# Fitting an antibody to a Streptomyces carrier domain

A phenylalanine projects from a helix of our target, a carrier domain-containing protein from Streptomyces, just beyond a loop bearing an aspartate. The binder is an antibody Fv. Every structure and binding verdict here comes from computation, not measurement.

Target sequence: MTAGPRAGELTEPYERRIAEIWTAALGVPVTTAGHDFFAGGGDSFQAALATAQVRREWGLEITVQLLIDHPVVGDFADRVAQFVEEQ

Starting Fv: VH: EVQLVQSGAEVKKPGSSVKVSCKASGGNFRYSAISWVRQAPGQGLEWMGGIIVVLDITNYAQKFQGRVTITADESTSTAYMELSSLRSEDTAVYYCARRGARNDPGGQGSISWGQGTLVTVSS VL: NFMLTQPHSVSESPGKTVTISCTRSSGSISGGSYYWYQQRPGSAPTTVIYRNSNRPSGVPDRFSGSIDSSSNSASLTISGLKTEDEADYYCQSLEKTTSFGVFGGGTKLTVL

Co-folded model of the target and the binder:
Amino acid sequence: MTAGPRAGELTEPYERRIAEIWTAALGVPVTTAGHDFFAGGGDSFQAALATAQVRREWGLEITVQLLIDHPVVGDFADRVAQFVEEQ
Amino acid sequence: EVQLVQSGAEVKKPGSSVKVSCKASGGNFRYSAISWVRQAPGQGLEWMGGIIVVLDITNYAQKFQGRVTITADESTSTAYMELSSLRSEDTAVYYCARRGARNDPGGQGSISWGQGTLVTVSS
Amino acid sequence: NFMLTQPHSVSESPGKTVTISCTRSSGSISGGSYYWYQQRPGSAPTTVIYRNSNRPSGVPDRFSGSIDSSSNSASLTISGLKTEDEADYYCQSLEKTTSFGVFGGGTKLTVL
Repeated sequence: MTAGPRAGELTEPYERRIAEIWTAALGVPVTTAGHDFFAGGGDSFQAALATAQVRREWGLEITVQLLIDHPVVGDFADRVAQFVEEQ
Repeated sequence: EVQLVQSGAEVKKPGSSVKVSCKASGGNFRYSAISWVRQAPGQGLEWMGGIIVVLDITNYAQKFQGRVTITADESTSTAYMELSSLRSEDTAVYYCARRGARNDPGGQGSISWGQGTLVTVSS
Repeated sequence: NFMLTQPHSVSESPGKTVTISCTRSSGSISGGSYYWYQQRPGSAPTTVIYRNSNRPSGVPDRFSGSIDSSSNSASLTISGLKTEDEADYYCQSLEKTTSFGVFGGGTKLTVL
């Protein structure tokens, strides 16, 4: 939460794919990098659905806590990209 | 249409344990949040805890922490609630309640309820 | 660590409108999503409102739910009241970050 808000368009492959995953879990469109999962109406059950798909998509061992700690889609995507690159 | 069918009524002695089952049909069980809720005679609804099946995430109300265990078996589409060290104050109807994913045919995030299981704790 | 307070009972005549409140004692009302359940004597609860204002299939549109940030409350409104609406009504918050479910104490609706 220390970076400025991401209000811009989805520009990176991870951002775009994670926005799709979040859209499926939330049932509402995620169209900007500044979308906050919980402030946008999401809850921890939906966060678990999204997390399960991210784990499956990239073979990661992340927990729902990663999304809780990084609820803005651009920030979350940066963390996912970092985990994928460190594998 | 999601249906939740619970196991039958039980009579238990103080100090024993009870395990109530909740078999789901319809919907996608893996992508469910199952809650357990009880209602003592003449009382309101009391949340005990729940499980998010896909990631096996459990949460328990503080009042029941240490006495309640909630599990799920995907192969039988069945959730379980086990309550140990039973006391007479645990006499209640125990309900399971299910929330599915938004795209679930069971109601797009609505809650389906089981029929309830009466557990009577007496000497 | 908060309570949801509902009136113990409300009554109103057929054809009229009743509103049942559900007031959160601490933290913002937006910390949870609100659900309303109808329970008739001897029966399991059934859902009449989910996620603040949505009706499940089969629930008449005379049932509506709302959130009011200024009073820190959720409300269930039943218009065109029918005698079959006589039941106990419970609100529940499903907490967004913890998944904890908190119930209100319940409200007995009498239709006379």

Numbering runs sequentially along each chain. Antibody residues are marked HC (heavy chain) or LC (light chain), and unmarked residues are the target's. Each design is made from, and compared with, the best so far, called the incumbent.

## The CDR loops around target Phe45

Problem 1. HC Ile52 rests against target Phe45 and Ala48, and HC Arg102 against Gly27. Should HC I52R + HC R102I go into the affinity-maturation round?

Solution. No; the pair is predicted to undermine binding severely. No reliable pose emerges. A charge beside hydrophobic Phe45 may be costly, but either swap could be responsible.

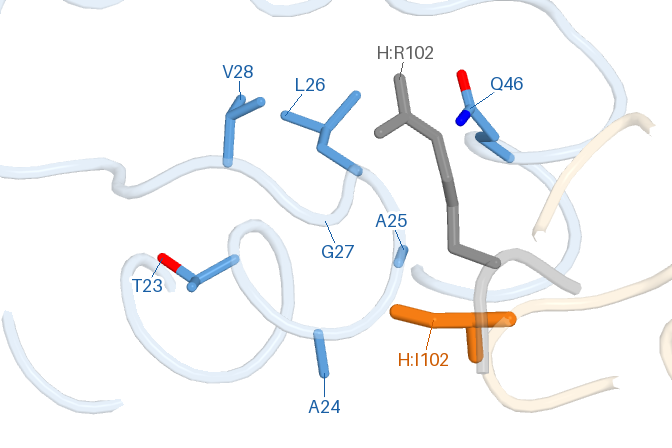
HC R102I overlaid on the incumbent's pose near target Leu26 and Gly27, with the old side chain gray, the new one orange and target residues blue. Here and below, any dashes link polar atoms that lie close in one sampled model; the description keeps to bonds found in a majority of the models.

Problem 2. HC Ala33 touches target Phe45, while HC Leu55 lies along Ala48, Thr51 and Ala52. What is your best estimate: does HC A33T + HC L55M strengthen, weaken or preserve binding?

Solution. Weakens it greatly, by this estimate. The complex is too uncertain to show contacts, though branched threonine might crowd Phe45.

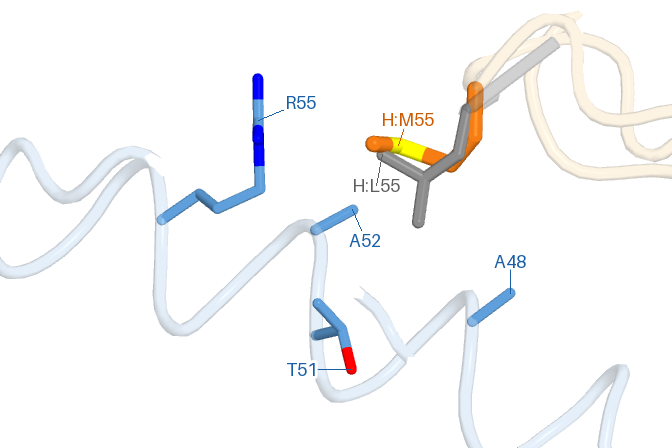
HC L55M overlaid on the incumbent's pose beside target Ala48, Thr51 and Ala52.

Problem 3. HC Ser32 grazes target Phe45, and LC Thr97 brushes Phe38, Ser44 and Ile68. Is predicted binding preserved in HC S32K + LC T97Y?

Solution. No, it is predicted to fall sharply, with no dependable placement of the antibody. Both replacements are larger, so one or both may lack room.

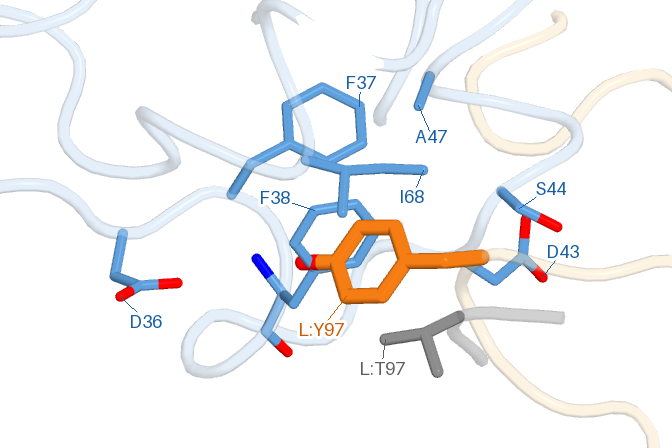
LC T97Y overlaid on the incumbent's pose near target Phe38, Ser44 and Ile68.

Problem 4. HC Ile52 contacts target Phe45 and Ala48; HC Arg99 leans on Phe45 and forms a salt bridge with Asp43. Is HC I52A + HC R99H better, worse or the same as the incumbent for predicted binding?

Solution. Far worse, and the model settles on no clear pose. Alanine offers less hydrophobic surface, while short, mostly neutral histidine probably cannot sustain the salt bridge.

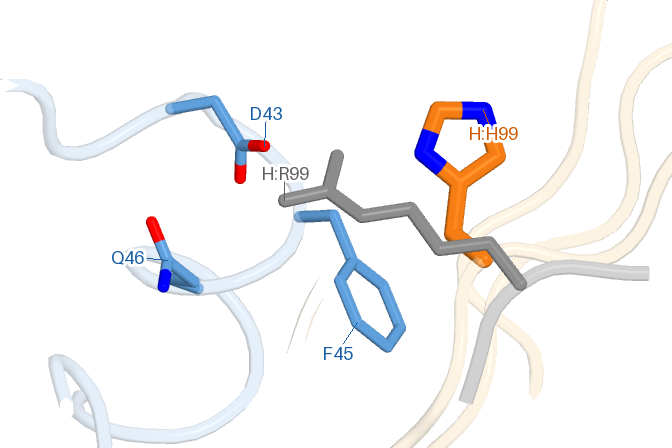
HC R99H with target Asp43, Phe45 and Gln46.

## The helix face and the neighboring loops

Problem 5. HC Tyr31 lies against target Leu49, while LC Glu95 has no lasting target contact. Does HC Y31E + LC E95Y weaken or strengthen the modelled association?

Solution. Strengthens it, in the model, and this design becomes the incumbent. HC Glu31 still touches Leu49, and LC Tyr95 finds no steady partner. LC Ser99 gains hydrogen bonds to Asp43 and the Ser44 backbone, and HC Val54 takes over Ala48 from HC Ile52. HC Ile57 leaves Val64, and LC Lys96 leaves Asp43. Glutamate may suit the positive charge of nearby Arg56, although neither swap is tested alone.

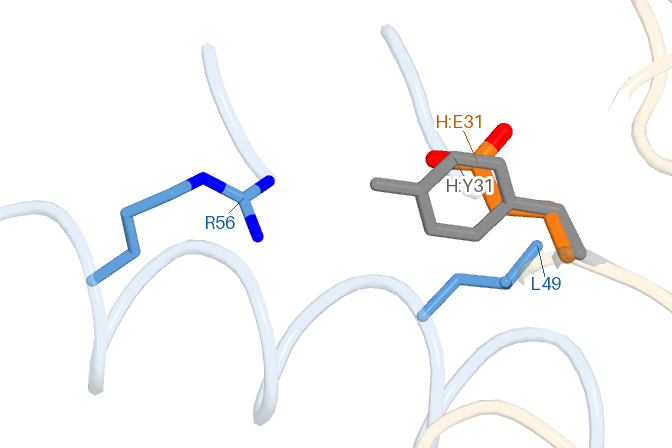
HC Y31E with target Leu49 and Arg56.

Problem 6. HC Leu55 now touches target Ala48 and Thr51; HC Arg102 meets Gly27 and hydrogen-bonds to the Leu26 backbone. Should HC L55F + HC R102T go into the affinity-maturation round?

Solution. Yes; the pair is predicted to boost binding, and both swaps carry forward. HC Phe55 spans Ala48, Thr51, Ala52, Arg55 and Val64, while HC Thr102 hydrogen-bonds to the Ala25 backbone. HC Val54 loses Ala52, and a backbone bond from LC Lys96 to Ser44 slips. Broader helix coverage could explain the gain, as could shedding a long, charged arginine.

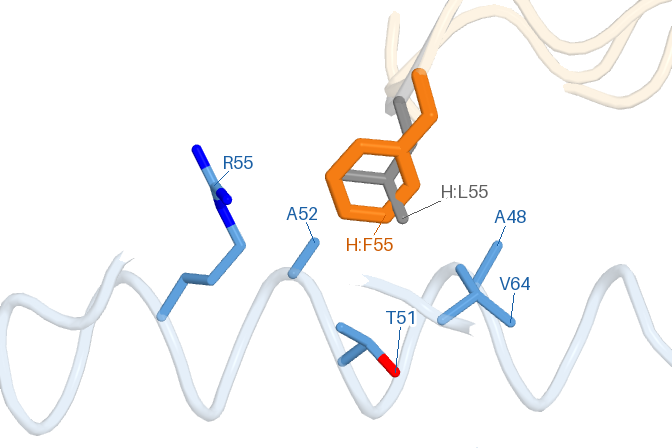
HC L55F among target Ala48, Thr51, Ala52, Arg55 and Val64.

Problem 7. HC Thr102 bonds to the target's Ala25 backbone, and LC Lys96 offers at most a backbone-to-backbone bond with Ser44. Would you estimate that HC T102N + LC K96Q strengthens, weakens or preserves binding?

Solution. Strengthens, by this estimate, giving a new incumbent. HC Asn102 only skims Ala24 and Gly27. LC Gln96 makes the Ser44 bond, nestles against Phe38 and Asp43, and hydrogen-bonds to the backbones of Phe38 and Gly42. An amide can both donate and accept hydrogen bonds, which suits exposed backbone and makes glutamine the likelier, though unproven, contributor.

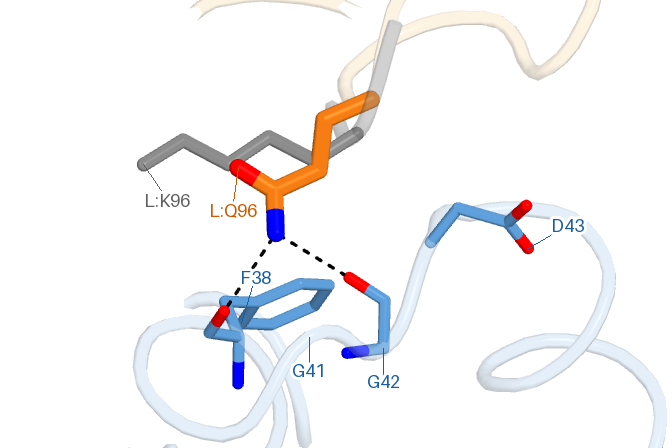
LC K96Q with target Phe38, Gly41, Gly42 and Asp43.

## Target Asp43, Ser44 and Phe45

Problem 8. HC Ala33 touches target Phe45, and LC Gln96 engages Phe38, Gly42, Asp43 and Ser44. Is predicted binding preserved in HC A33F + LC Q96Y?

Solution. No, predicted binding is reduced. HC Phe33 still meets Phe45, and LC Tyr96 keeps Phe38 contact and the Ser44 bond, but the bonds to the Phe38 and Gly42 backbones vanish. LC Thr97 loses its bond to Ser44, LC Ser99 its bond to Asp43, and HC Val54 its contact with Ala48. A thinner hydrogen-bond network is a plausible cause.

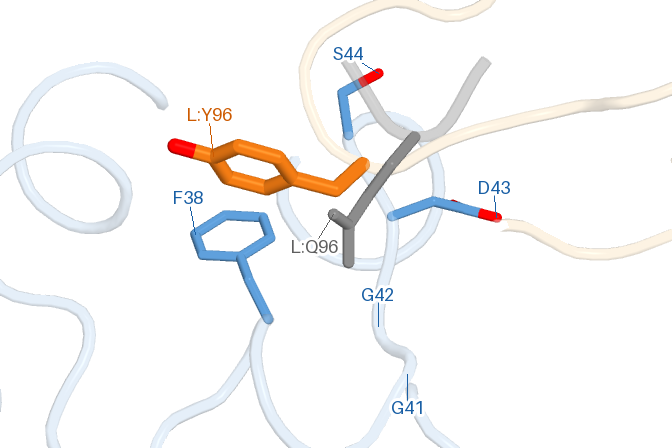
LC Q96Y with target Phe38, Gly42, Asp43 and Ser44.

Problem 9. HC Val54 sits on target Ala48, while HC Arg99 pairs with Asp43 and flanks Phe45. Is HC V54A + HC R99N expected to bind better, worse or the same?

Solution. Far worse, by prediction, with no trustworthy pose. Asparagine lacks arginine's reach and charge, and trimming valine may compound the loss.

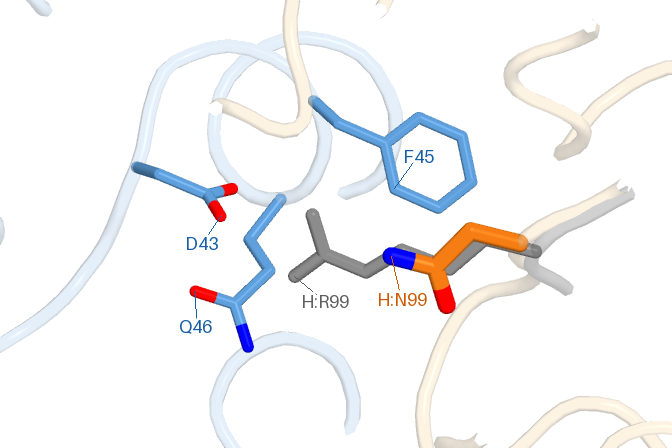
HC R99N overlaid on the incumbent's pose by target Asp43, Phe45 and Gln46.

Problem 10. HC Ala33 and HC Arg99 both contact target Phe45, and the arginine also bridges to Asp43. Does HC A33I + HC R99Q weaken or strengthen the computed association?

Solution. Weakens it greatly, in a prediction too uncertain to define contacts. Glutamine is fairly long but cannot form a salt bridge, and isoleucine may press too closely on Phe45.

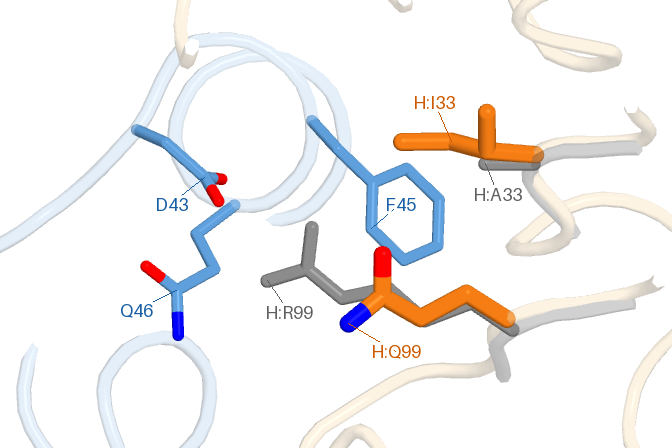
HC A33I + HC R99Q overlaid on the incumbent's pose by target Asp43, Phe45 and Gln46.

Problem 11. LC Gln96 bonds to the target backbone at Phe38, Gly42 and Ser44, and the backbone of LC Thr98 bonds to Ser44. Should LC Q96Y + LC T98H go into the affinity-maturation round?

Solution. No; the pair is expected to undermine binding. LC Tyr96 retains only its contact with Phe38, and LC His98 has no steady partner. LC Thr97, LC Ser99 and HC Val54 suffer the same losses as in design 8, which casts suspicion on the shared tyrosine.

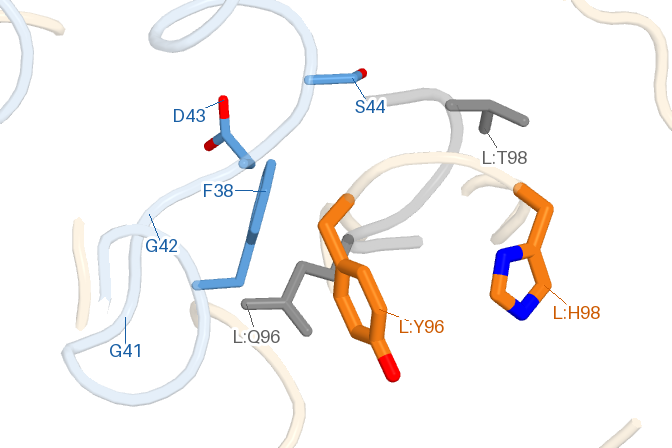
LC Q96Y + LC T98H with target Phe38, Gly42, Asp43 and Ser44.

Problem 12. HC Arg99 engages target Asp43 and Phe45, whereas LC Arg51 makes no consistent target contact. By your estimate, does HC R99L + LC R51S strengthen, weaken or preserve binding?

Solution. Weakens it severely, by this estimate, leaving no credible pose. Leucine could in principle lie against Phe45 but offers Asp43 nothing, suggesting that hydrophobic contact alone is insufficient.

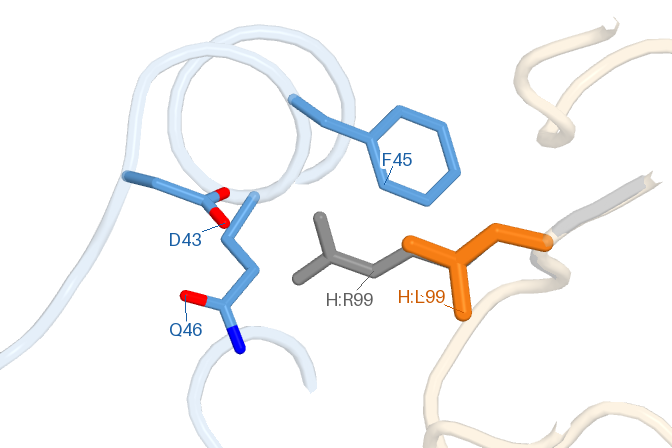
HC R99L overlaid on the incumbent's pose by target Asp43, Phe45 and Gln46.

## CDR-H2 and the surrounding loops

Problem 13. HC Ile52 rests on target Phe45, and LC Thr98 bonds through its backbone to Ser44. Is modelled binding preserved in HC I52Y + LC T98H?

Solution. No, it is reduced in the model. HC Tyr52 touches and hydrogen-bonds to both Ser44 and Phe45, the latter at its backbone. LC His98 keeps the Ser44 bond, and LC Thr97 gains Phe38. However, LC Gln96 loses Gly42 and Asp43, and the incumbent's salt bridge between HC Glu31 and Arg56 disappears. The bulky tyrosine may win local contacts by displacing others.

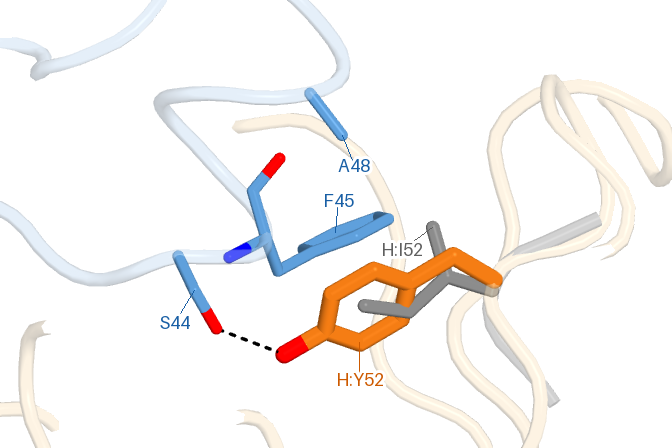
HC I52Y with target Ser44, Phe45 and Ala48.

Problem 14. HC Phe55 covers target Ala48, Thr51, Ala52, Arg55 and Val64; HC Asn102 hardly reaches Ala24 and Gly27. Is HC F55L + HC N102Y better, worse or the same for predicted binding?

Solution. About the same, so the incumbent stays. HC Leu55 gives up Arg55 and Val64, and HC Glu31 loses its salt bridge. Meanwhile HC Tyr102 settles against Gly27 and HC Val54 regains Ala52, so gains may offset losses.

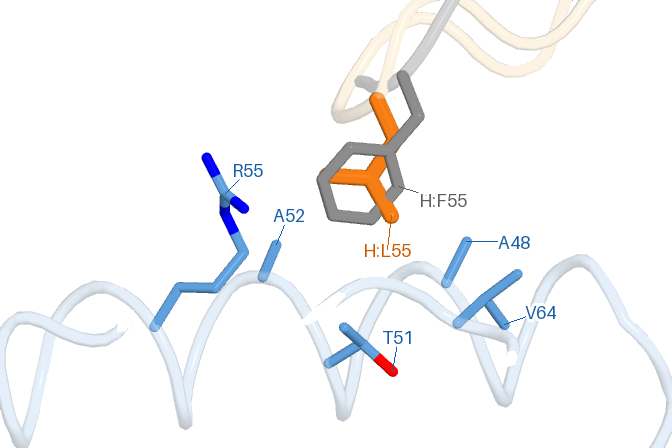
HC F55L among target Ala48, Thr51, Ala52, Arg55 and Val64.

Problem 15. HC Ser32 lightly touches target Phe45; HC Arg99 lies against it and pairs with Asp43. Does HC S32T + HC R99K weaken or strengthen the predicted association?

Solution. Weakens it greatly, by prediction. HC Thr32 remains peripheral, and HC Lys99 keeps Phe45 but misses the salt bridge. LC Gln96 loses Phe38, and Ala48 passes from HC Val54 to HC Ile52. Positive charge alone seems inadequate: Asp43 probably needs the reach and geometry of arginine's guanidinium group.

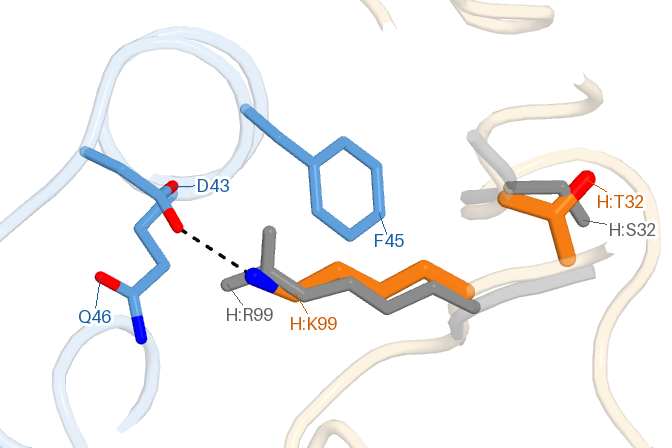
HC S32T + HC R99K with target Asp43, Phe45 and Gln46.

Problem 16. HC Phe55 covers the target patch around Ala52, out to Arg55 and Val64, while HC Gln108 has no stable target contact. Should HC F55L + HC Q108S go into the affinity-maturation round?

Solution. Optional; predicted binding is essentially unaffected, and the incumbent stays. HC Leu55 keeps Ala48, Thr51 and Ala52, HC Val54 picks up Ala52, and HC Ser108 remains unengaged. Leucine again seems sufficient, hinting that design 6 owes something to replacing HC Arg102.

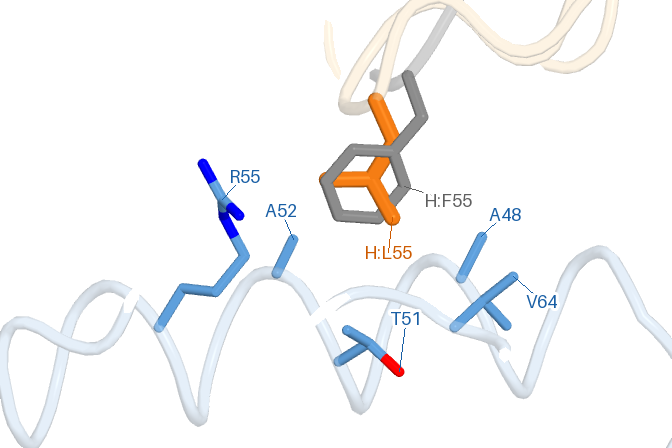
HC F55L beside target Ala48, Thr51, Ala52, Arg55 and Val64.

## The whole interface

Design 7 is the overall best, with predicted binding far better than the start's. It carries HC Y31E + HC L55F + HC R102N + LC E95Y + LC K96Q.

Final Fv: VH: EVQLVQSGAEVKKPGSSVKVSCKASGGNFRESAISWVRQAPGQGLEWMGGIIVVFDITNYAQKFQGRVTITADESTSTAYMELSSLRSEDTAVYYCARRGANNDPGGQGSISWGQGTLVTVSS VL: NFMLTQPHSVSESPGKTVTISCTRSSGSISGGSYYWYQQRPGSAPTTVIYRNSNRPSGVPDRFSGSIDSSSNSASLTISGLKTEDEADYYCQSLYQTTSFGVFGGGTKLTVL

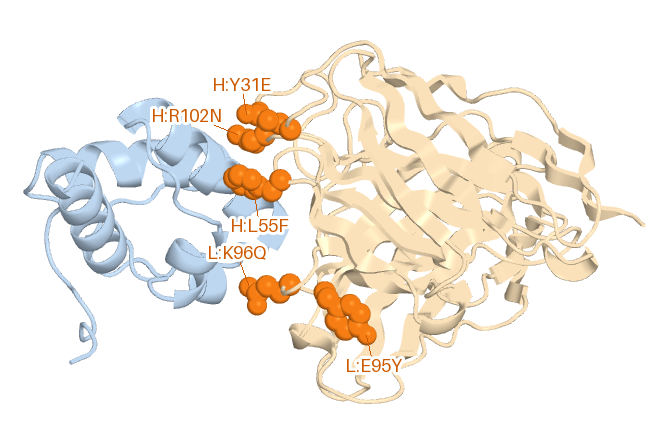
The final complex, with the target pale blue, the antibody pale orange and side chains that differ from the start as orange spheres.

The predictions favor HC Arg99, pairing with target Asp43 and lying against Phe45. Every design replacing it fares far worse, even with lysine, although each also carries another swap. Around Phe45 they favor small HC Ala33 and aliphatic HC Ile52.

Along the helix, they favor hydrophobic cover from HC Val54 and either phenylalanine or leucine at HC position 55, with acidic HC Glu31 near Arg56. On the other side, they favor the amide of LC Gln96 against the Phe38 and Gly42 backbones, supported by hydrogen bonds from LC Thr97, LC Thr98 and LC Ser99 around Ser44. HC position 102 appears more tolerant.

On these predictions, avoid losing the Asp43 salt bridge, adding bulk beside Phe45, or trading LC Gln96 for tyrosine.